# Shaping a nanobody against a bacterial cysteine methyltransferase

How does a binder grip a surface where acidic and basic side chains sit among hydrophobic groups and exposed backbone? Every polar group it buries gives up water and needs a new partner. That is the problem posed by this site, a patch of helices and loops on a bacterial cysteine methyltransferase.

Target sequence: MTSFFERVYEIVKEIPRGSVASYGQIAFMTGAPHCARHVGWAMRRAPEELPCHRVIMADGSFARGVDGERFRSLLSAEGVTFLPDGRVDMRKNRWRGR

Starting nanobody: QVQLVETGGGLVQPGGSLRLSCTASGFTFSDYNMNWVRQAPGKGLEWLSGISWFGGTTSYADSVKGRFTISRDNAKNTLYLQMNSLQPDDTAVYFCARNSFHFAPGDIDGMAYWGQGTQVTVSS

Predicted structure:
Amino acid sequence: MTSFFERVYEIVKEIPRGSVASYGQIAFMTGAPHCARHVGWAMRRAPEELPCHRVIMADGSFARGVDGERFRSLLSAEGVTFLPDGRVDMRKNRWRGR
Amino acid sequence: QVQLVETGGGLVQPGGSLRLSCTASGFTFSDYNMNWVRQAPGKGLEWLSGISWFGGTTSYADSVKGRFTISRDNAKNTLYLQMNSLQPDDTAVYFCARNSFHFAPGDIDGMAYWGQGTQVTVSS
Repeated sequence: MTSFFERVYEIVKEIPRGSVASYGQIAFMTGAPHCARHVGWAMRRAPEELPCHRVIMADGSFARGVDGERFRSLLSAEGVTFLPDGRVDMRKNRWRGR
Repeated sequence: QVQLVETGGGLVQPGGSLRLSCTASGFTFSDYNMNWVRQAPGKGLEWLSGISWFGGTTSYADSVKGRFTISRDNAKNTLYLQMNSLQPDDTAVYFCARNSFHFAPGDIDGMAYWGQGTQVTVSS
């Protein structure tokens, strides 16, 4: 469990400005592809300096409990684009892992 | 270092009012969502109210809606709770609590920093 959280945080640190990643994408990158929910648990305990606003739902929406207005403001400042319904345009903005 | 200090508690008669203050230091107060939480003797923590970092969005637990009003003054680094129509079951220690940067008010597990609390006693 401690090792898994550390792998999550190392991946989150690598998400570039202007890109987003889904919880499931991060789970795959840790080597535990079925653990998207556990990625969510790790993000609730994440150090505040991590770019947590770049970790979102696969459909481009924000997870429950996060400050969605802050997420939107930070992502917009980074050049992330949004669909008309307010979700992040994942097709344009999802991180490719490099 | 992050510090939250509650003041304004005390003894009040039923039906009375108190205004609690929470003075913040050691961080940029205007960046963080804030909460009031209370703990009655022998009970668990009860979230009461939350306010966004910019002050425009507030929320309340049903138990205090209409009686309590949360506000903040970002220029003074201070959070307030106006409590009206107090009753004996409002007797508790009242805490000011700060959310982690990325989290909305209301989830006690998302509150990383807490004050020491101020005692409110409502006694006939």

All structures and outcomes here come from computation, not from experiment. Numbering is sequential along each chain and follows no antibody scheme.

At the start, the binder's CDR3 loop lays Phe101, His102 and Phe103 against the site, while its Arg98 and Asp107 form salt bridges with target Glu48 and Arg44, respectively. CDR1 and CDR2 also meet the target, around its Asp67 and Arg70. Each mutant is built on the best design so far and compared with it, and only improvements are carried forward.

## 1. D31L and A104V

What happens when D31L in CDR1 and A104V in CDR3 add hydrophobic bulk? Predicted binding is greatly reduced. Both original residues hydrogen-bond through their backbones, Asp31 to target Arg70 and Ala104 to target Gly65. The mutant cannot be placed reliably on the target, so contacts cannot tell us which change is responsible.

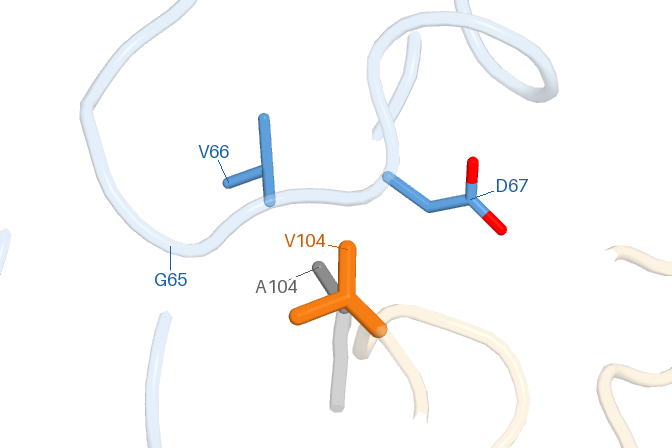
A104V near target Gly65, Val66 and Asp67, with the old side chain gray, the new one orange and target residues blue. Here and below, any dashes link polar atoms that lie close in one sampled model; some don't hold up in repeat predictions, and the text doesn't count them.

## 2. S100G and F103Y

Does CDR3 benefit from losing one hydroxyl through S100G and gaining another through F103Y? The pair is predicted to be tolerated, without gain. Gly100, like serine, only grazes target Glu48. Tyr103 keeps the packing against target Arg44 and Gly65, reaches Val66 and hydrogen-bonds to the Met43 backbone. Perhaps that bond merely repays the cost of desolvating the hydroxyl.

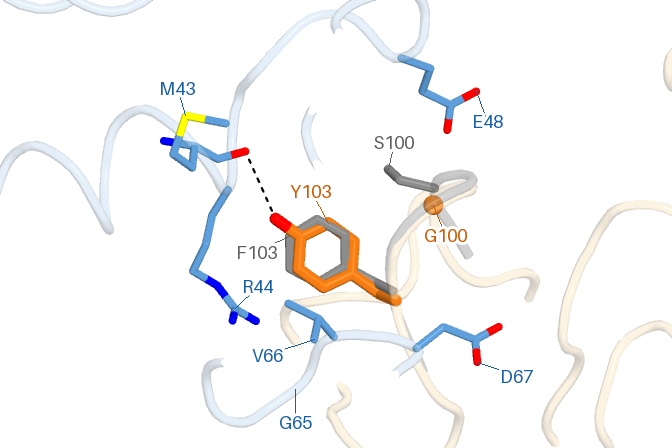
F103Y and S100G with target Met43, Arg44, Glu48, Gly65 and Val66.

## 3. S100R and F101Y

What about enlarging two CDR3 neighbours with S100R and F101Y? This mutant is a better predicted binder, and both mutations are kept. Arg100 lies against target Glu48 and hydrogen-bonds to the Ala46 backbone. Tyr101 retains phenylalanine's contacts with target Glu48 and Arg70 and adds a hydrogen bond to Arg70, while binder His102 gains packing against target His53. Either mutation could supply the benefit.

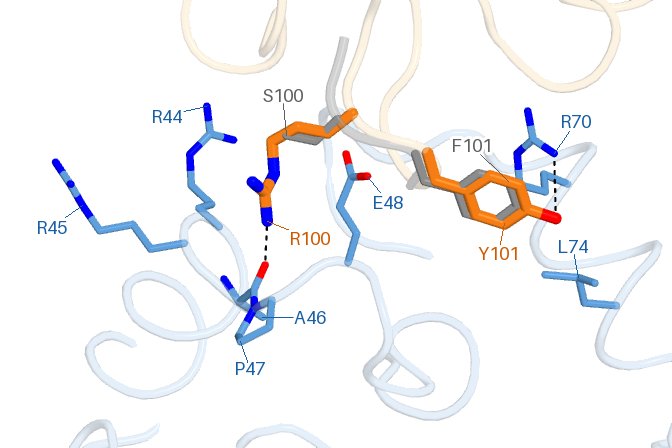
F101Y and S100R with target Ala46, Glu48 and Arg70.

## 4. Y101P and A104S

How does the loop respond to Y101P with A104S? The pair is predicted to be severely damaging, and no dependable complex emerges. Proline lacks the aromatic ring that rests on target Glu48 and Arg70, and its backbone cannot donate a hydrogen bond. That makes it a likely cause, although serine beside target Gly65 may contribute.

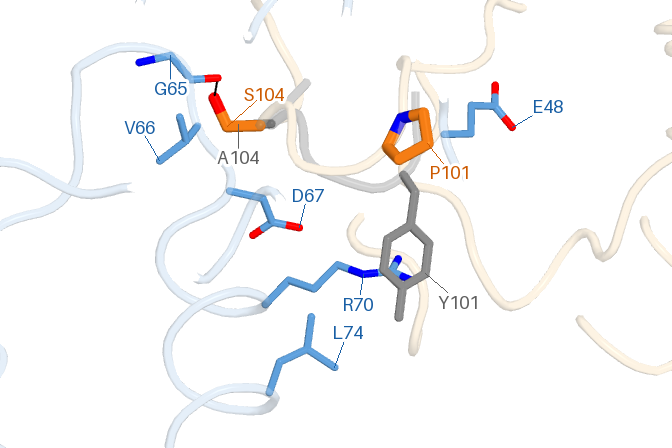
Y101P and A104S with target Glu48, Gly65 and Arg70.

## 5. F54L and R98Y

What follows from F54L in CDR2 and R98Y at the base of CDR3? Predicted binding is reduced. Phe54 only brushes target Glu69, whereas Arg98 pairs with target Glu48, and neither replacement holds a lasting contact. Binder His102 also slips off target His53. The lost charge pair is the more plausible cost.

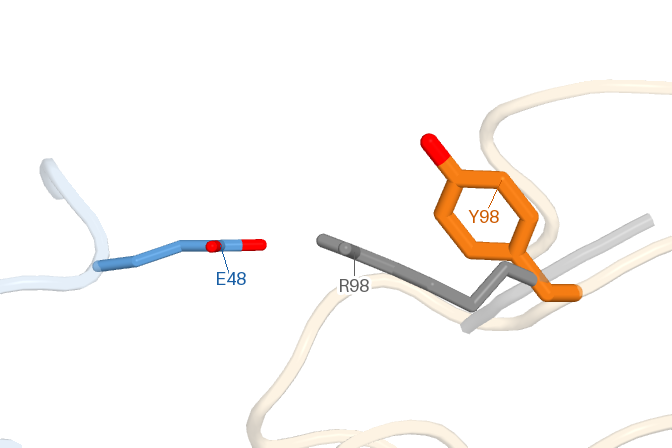
R98Y beside target Glu48.

## 6. D31N and Y101L

Suppose D31N removes a charge and Y101L swaps a ring for a branched chain? The mutant is a much poorer predicted binder, with no trustworthy bound arrangement. Both original residues engage target Arg70, so disturbed contacts there are a reasonable guess.

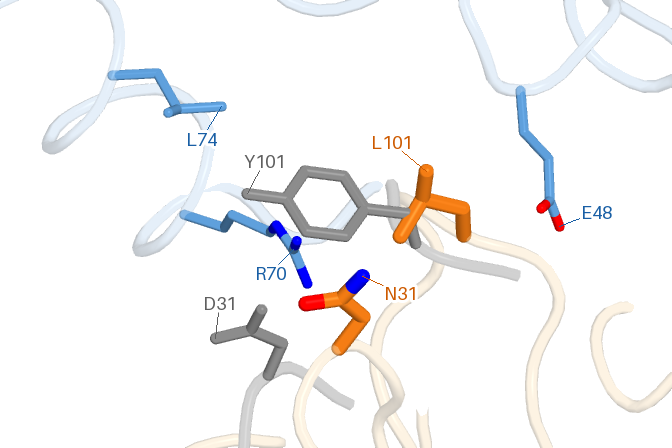
Y101L and D31N with target Glu48, Arg70 and Leu74.

## 7. Y101E and F103S

Do the polar mutations Y101E and F103S suit the target's arginines? They are predicted to impair binding greatly, and the model finds no convincing placement. The rings that cover target Arg70 and Arg44 are both gone. Glutamate might attract Arg70, but it would probably also face repulsion from target Glu48.

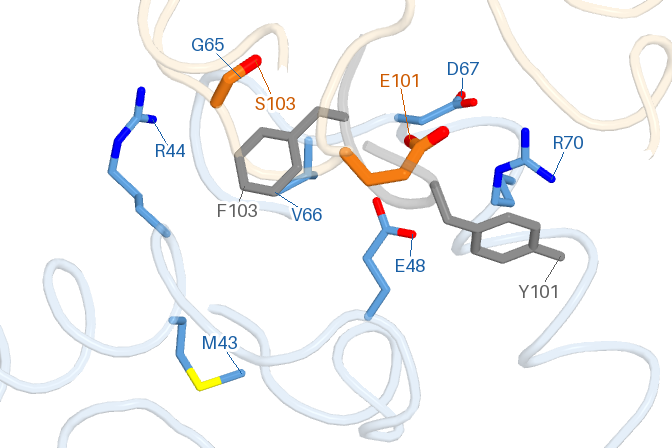
Y101E and F103S laid onto the earlier design's pose, with target Arg44, Glu48 and Arg70.

## 8. R100S and Y101L

And if Y101L accompanies R100S, which restores the starting serine? Predicted binding is sharply reduced. Ser100 loses the bond to target Ala46. Leu101 keeps its backbone hydrogen bonds but gives up the side-chain contacts with target Arg70. This mutant differs from the starting design only at position 101, which suggests that a flat ring suits that arginine better than leucine does.

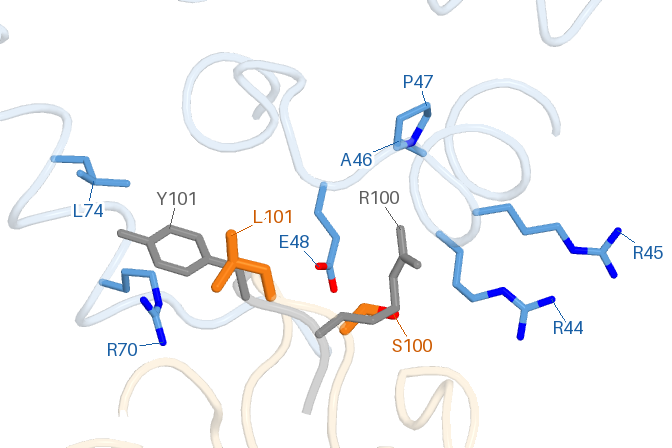
Y101L and R100S with target Ala46, Glu48 and Arg70.

## 9. S52R and F54K

What does positive charge in CDR2, from S52R and F54K, do? It is predicted to improve binding, and this mutant becomes the best design so far. Where Ser52 has no stable partner, Arg52 forms salt bridges with target Asp67 and Glu69, and binder Trp53 gains a hydrogen bond to Asp67. Lys54 only skims target Glu69 and Ser73. The contacts point toward arginine, though neither mutation is tested alone.

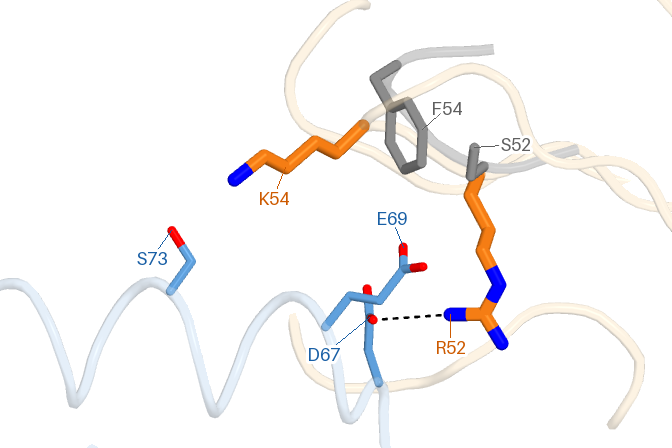
S52R and F54K with target Asp67, Glu69 and Ser73.

## 10. N33H and H102F

How do new rings from N33H in CDR1 and H102F in CDR3 fare? They are predicted to be highly damaging. Local contacts do not explain it: His33 still bonds to target Asp67, and Phe102 still sits against target Cys52, His53 and Phe71. However, binder Trp53 loses its hold on target Asp67 and Arg70, and binder Tyr101 loses a bond to Arg70, so added bulk may displace neighbours.

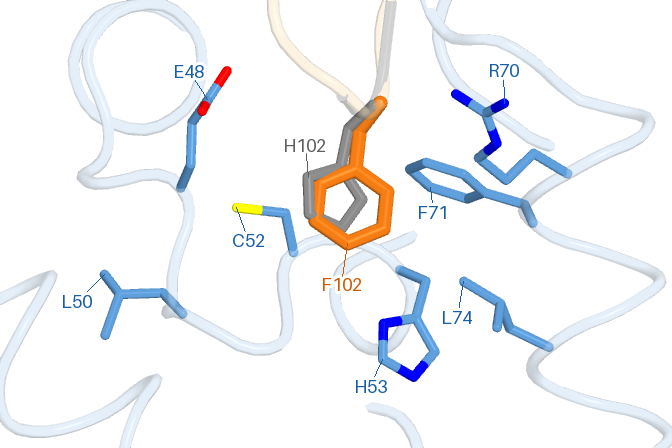
H102F with target Cys52, His53, Arg70 and Phe71.

## 11. N33R and H102I

Would N33R and H102I suit those same positions? The result is a far poorer predicted binder that cannot be confidently positioned. Arginine may be too long to replace asparagine at target Asp67, and isoleucine may fit badly beside target Cys52 and Phe71, but both ideas are conjecture.

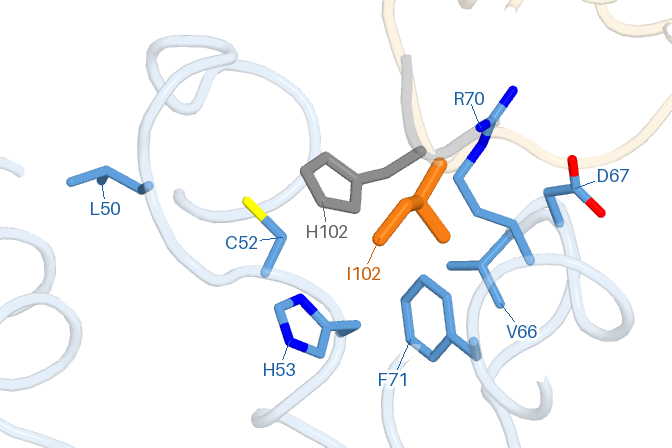
H102I laid onto the earlier design's pose, with target Cys52, His53 and Phe71.

## 12. F103M and A104N

What if F103M brings flexibility to CDR3 and A104N adds an amide? Predicted binding is improved, and both are carried forward. Met103 preserves the packing against target Arg44. Asn104 keeps the backbone pairing with target Gly65, nestles against Gly65 and Val66, and bonds to the Val66 backbone. Binder Tyr101 trades its side-chain bond to target Arg70 for bonds to His53 and the Leu50 and Cys52 backbones, although binder His102 leaves His53. Better-satisfied target backbone may explain the gain.

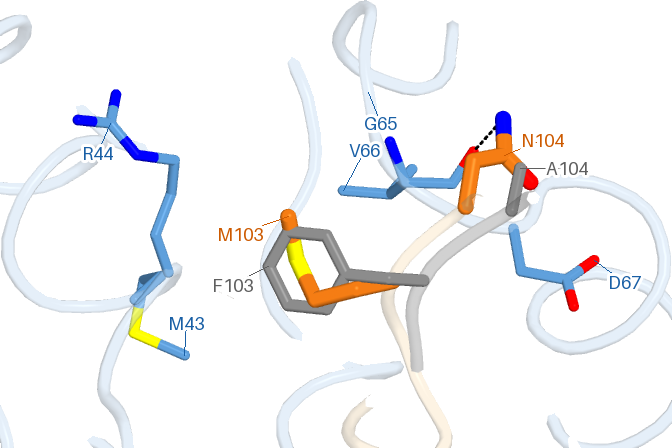
F103M and A104N with target Arg44, Gly65 and Val66.

## 13. R98K and H102I

What comes of pairing the conservative R98K with H102I? Predicted binding is greatly reduced. Lys98 maintains the salt bridge to target Glu48, and Ile102 still touches target Cys52 and Phe71. But histidine's bond to the target Met43 backbone disappears, as do binder Tyr101's newly acquired bonds. Gains elsewhere, including a salt bridge from binder Lys54 to target Glu69, apparently cannot replace this network.

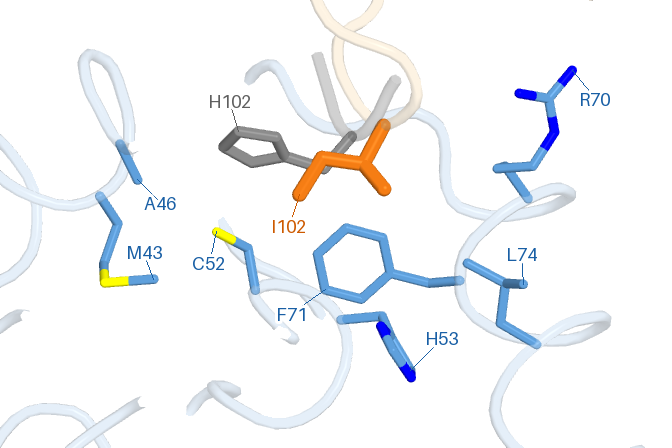
H102I with target Met43, Cys52, His53 and Phe71.

## 14. M103T and A112S

Does CDR3 welcome small hydroxyl side chains from M103T and A112S? This mutant is a poorer predicted binder. Thr103 scarcely reaches target Arg44, probably because it is shorter than methionine, while position 112 stays marginal to target Glu48. Binder Arg52 also loses target Glu69, and binder Tyr101 loses a bond to target His53.

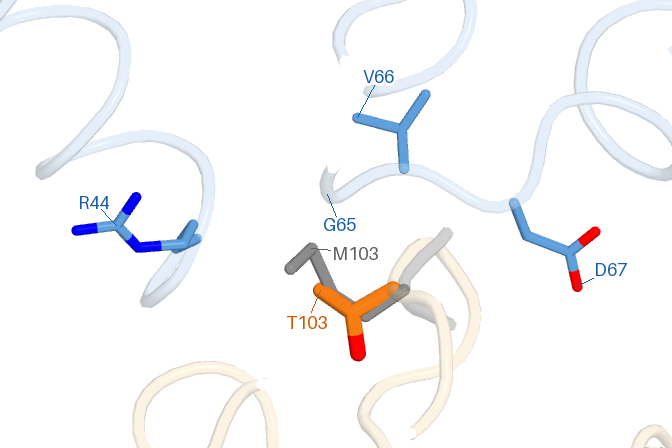
M103T with target Arg44, Gly65, Val66 and Asp67.

## 15. R52S and R100K

What happens when R52S and R100K replace two arginines? The pair is predicted to impair binding severely. Lys100 keeps contact with target Ala46 and Glu48, but Ser52 forfeits the salt bridges to target Asp67 and Glu69. Binder Trp53 and Tyr101 lose bonds too. The reversion at position 52 looks the likelier cause.

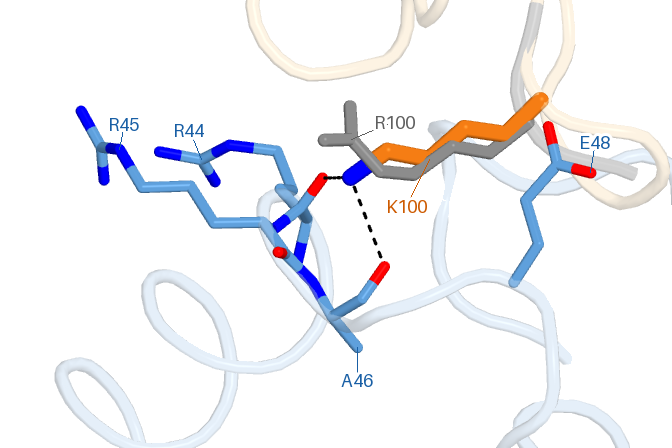
R100K with target Arg44, Arg45, Ala46 and Glu48.

## 16. W53D and M103T

How does an acid in CDR2, from W53D, combine with M103T? Predicted binding is reduced. Asp53 gains a salt bridge to target Arg70 but sacrifices tryptophan's packing there and its bond to target Asp67. Thr103 again makes little contact, and binder Tyr101 loses bonds around target Cys52. Since M103T appears in another poorer mutant, aspartate's own effect is uncertain.

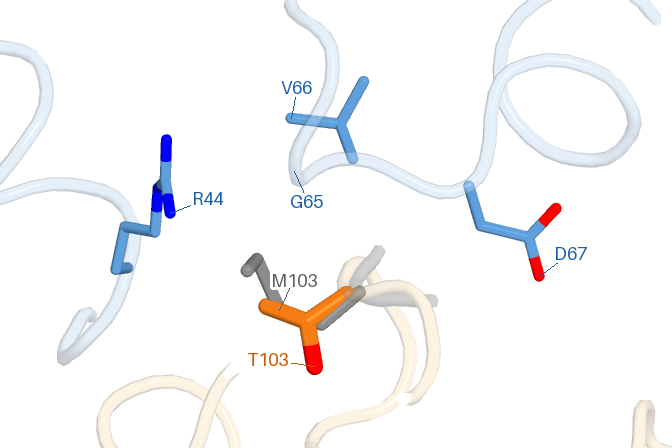
M103T beside target Arg44, Gly65, Val66 and Asp67.

## What this target wants from a binder

The best design overall is mutant 12, a far better predicted binder than the start, with a confidently modelled interface. It carries S52R, F54K, S100R, F101Y, F103M and A104N.

Its sequence: QVQLVETGGGLVQPGGSLRLSCTASGFTFSDYNMNWVRQAPGKGLEWLSGIRWKGGTTSYADSVKGRFTISRDNAKNTLYLQMNSLQPDDTAVYFCARNRYHMNPGDIDGMAYWGQGTQVTVSS

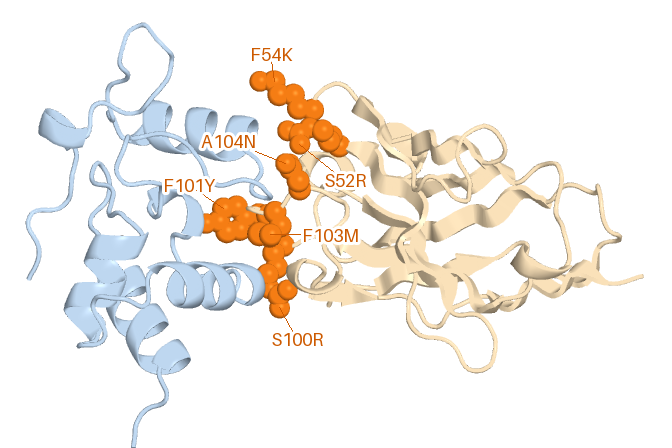
The whole final complex, with the target pale blue, the binder pale orange and side chains that differ from the start as orange spheres.

The predictions favor a CDR3 that combines packing with hydrogen bonds to target backbone, though paired mutations leave individual preferences as inferences. At the centre, binder position 101 prefers an aromatic ring against target Arg70, and position 102 a histidine that both packs and bonds. Position 103 suits a side chain large enough to cover target Arg44, such as methionine or an aromatic, and asparagine at 104 complements target Gly65 and Val66.

Around that centre, the predictions favor matched charges. Binder Arg52 meets target Asp67 and Glu69, binder Arg98 and Arg100 flank target Glu48, and binder Asp107 and Asp109 answer the target's Arg44 and Arg45 patch. Binder Asn33 and Trp53 also hold target Asp67.

They disfavor nonaromatic residues at binder position 101, purely hydrophobic ones at 102, short ones at 103, and loss of positive charge at 52 or 98. An added contact is not expected to help if the surrounding hydrogen bonds come apart.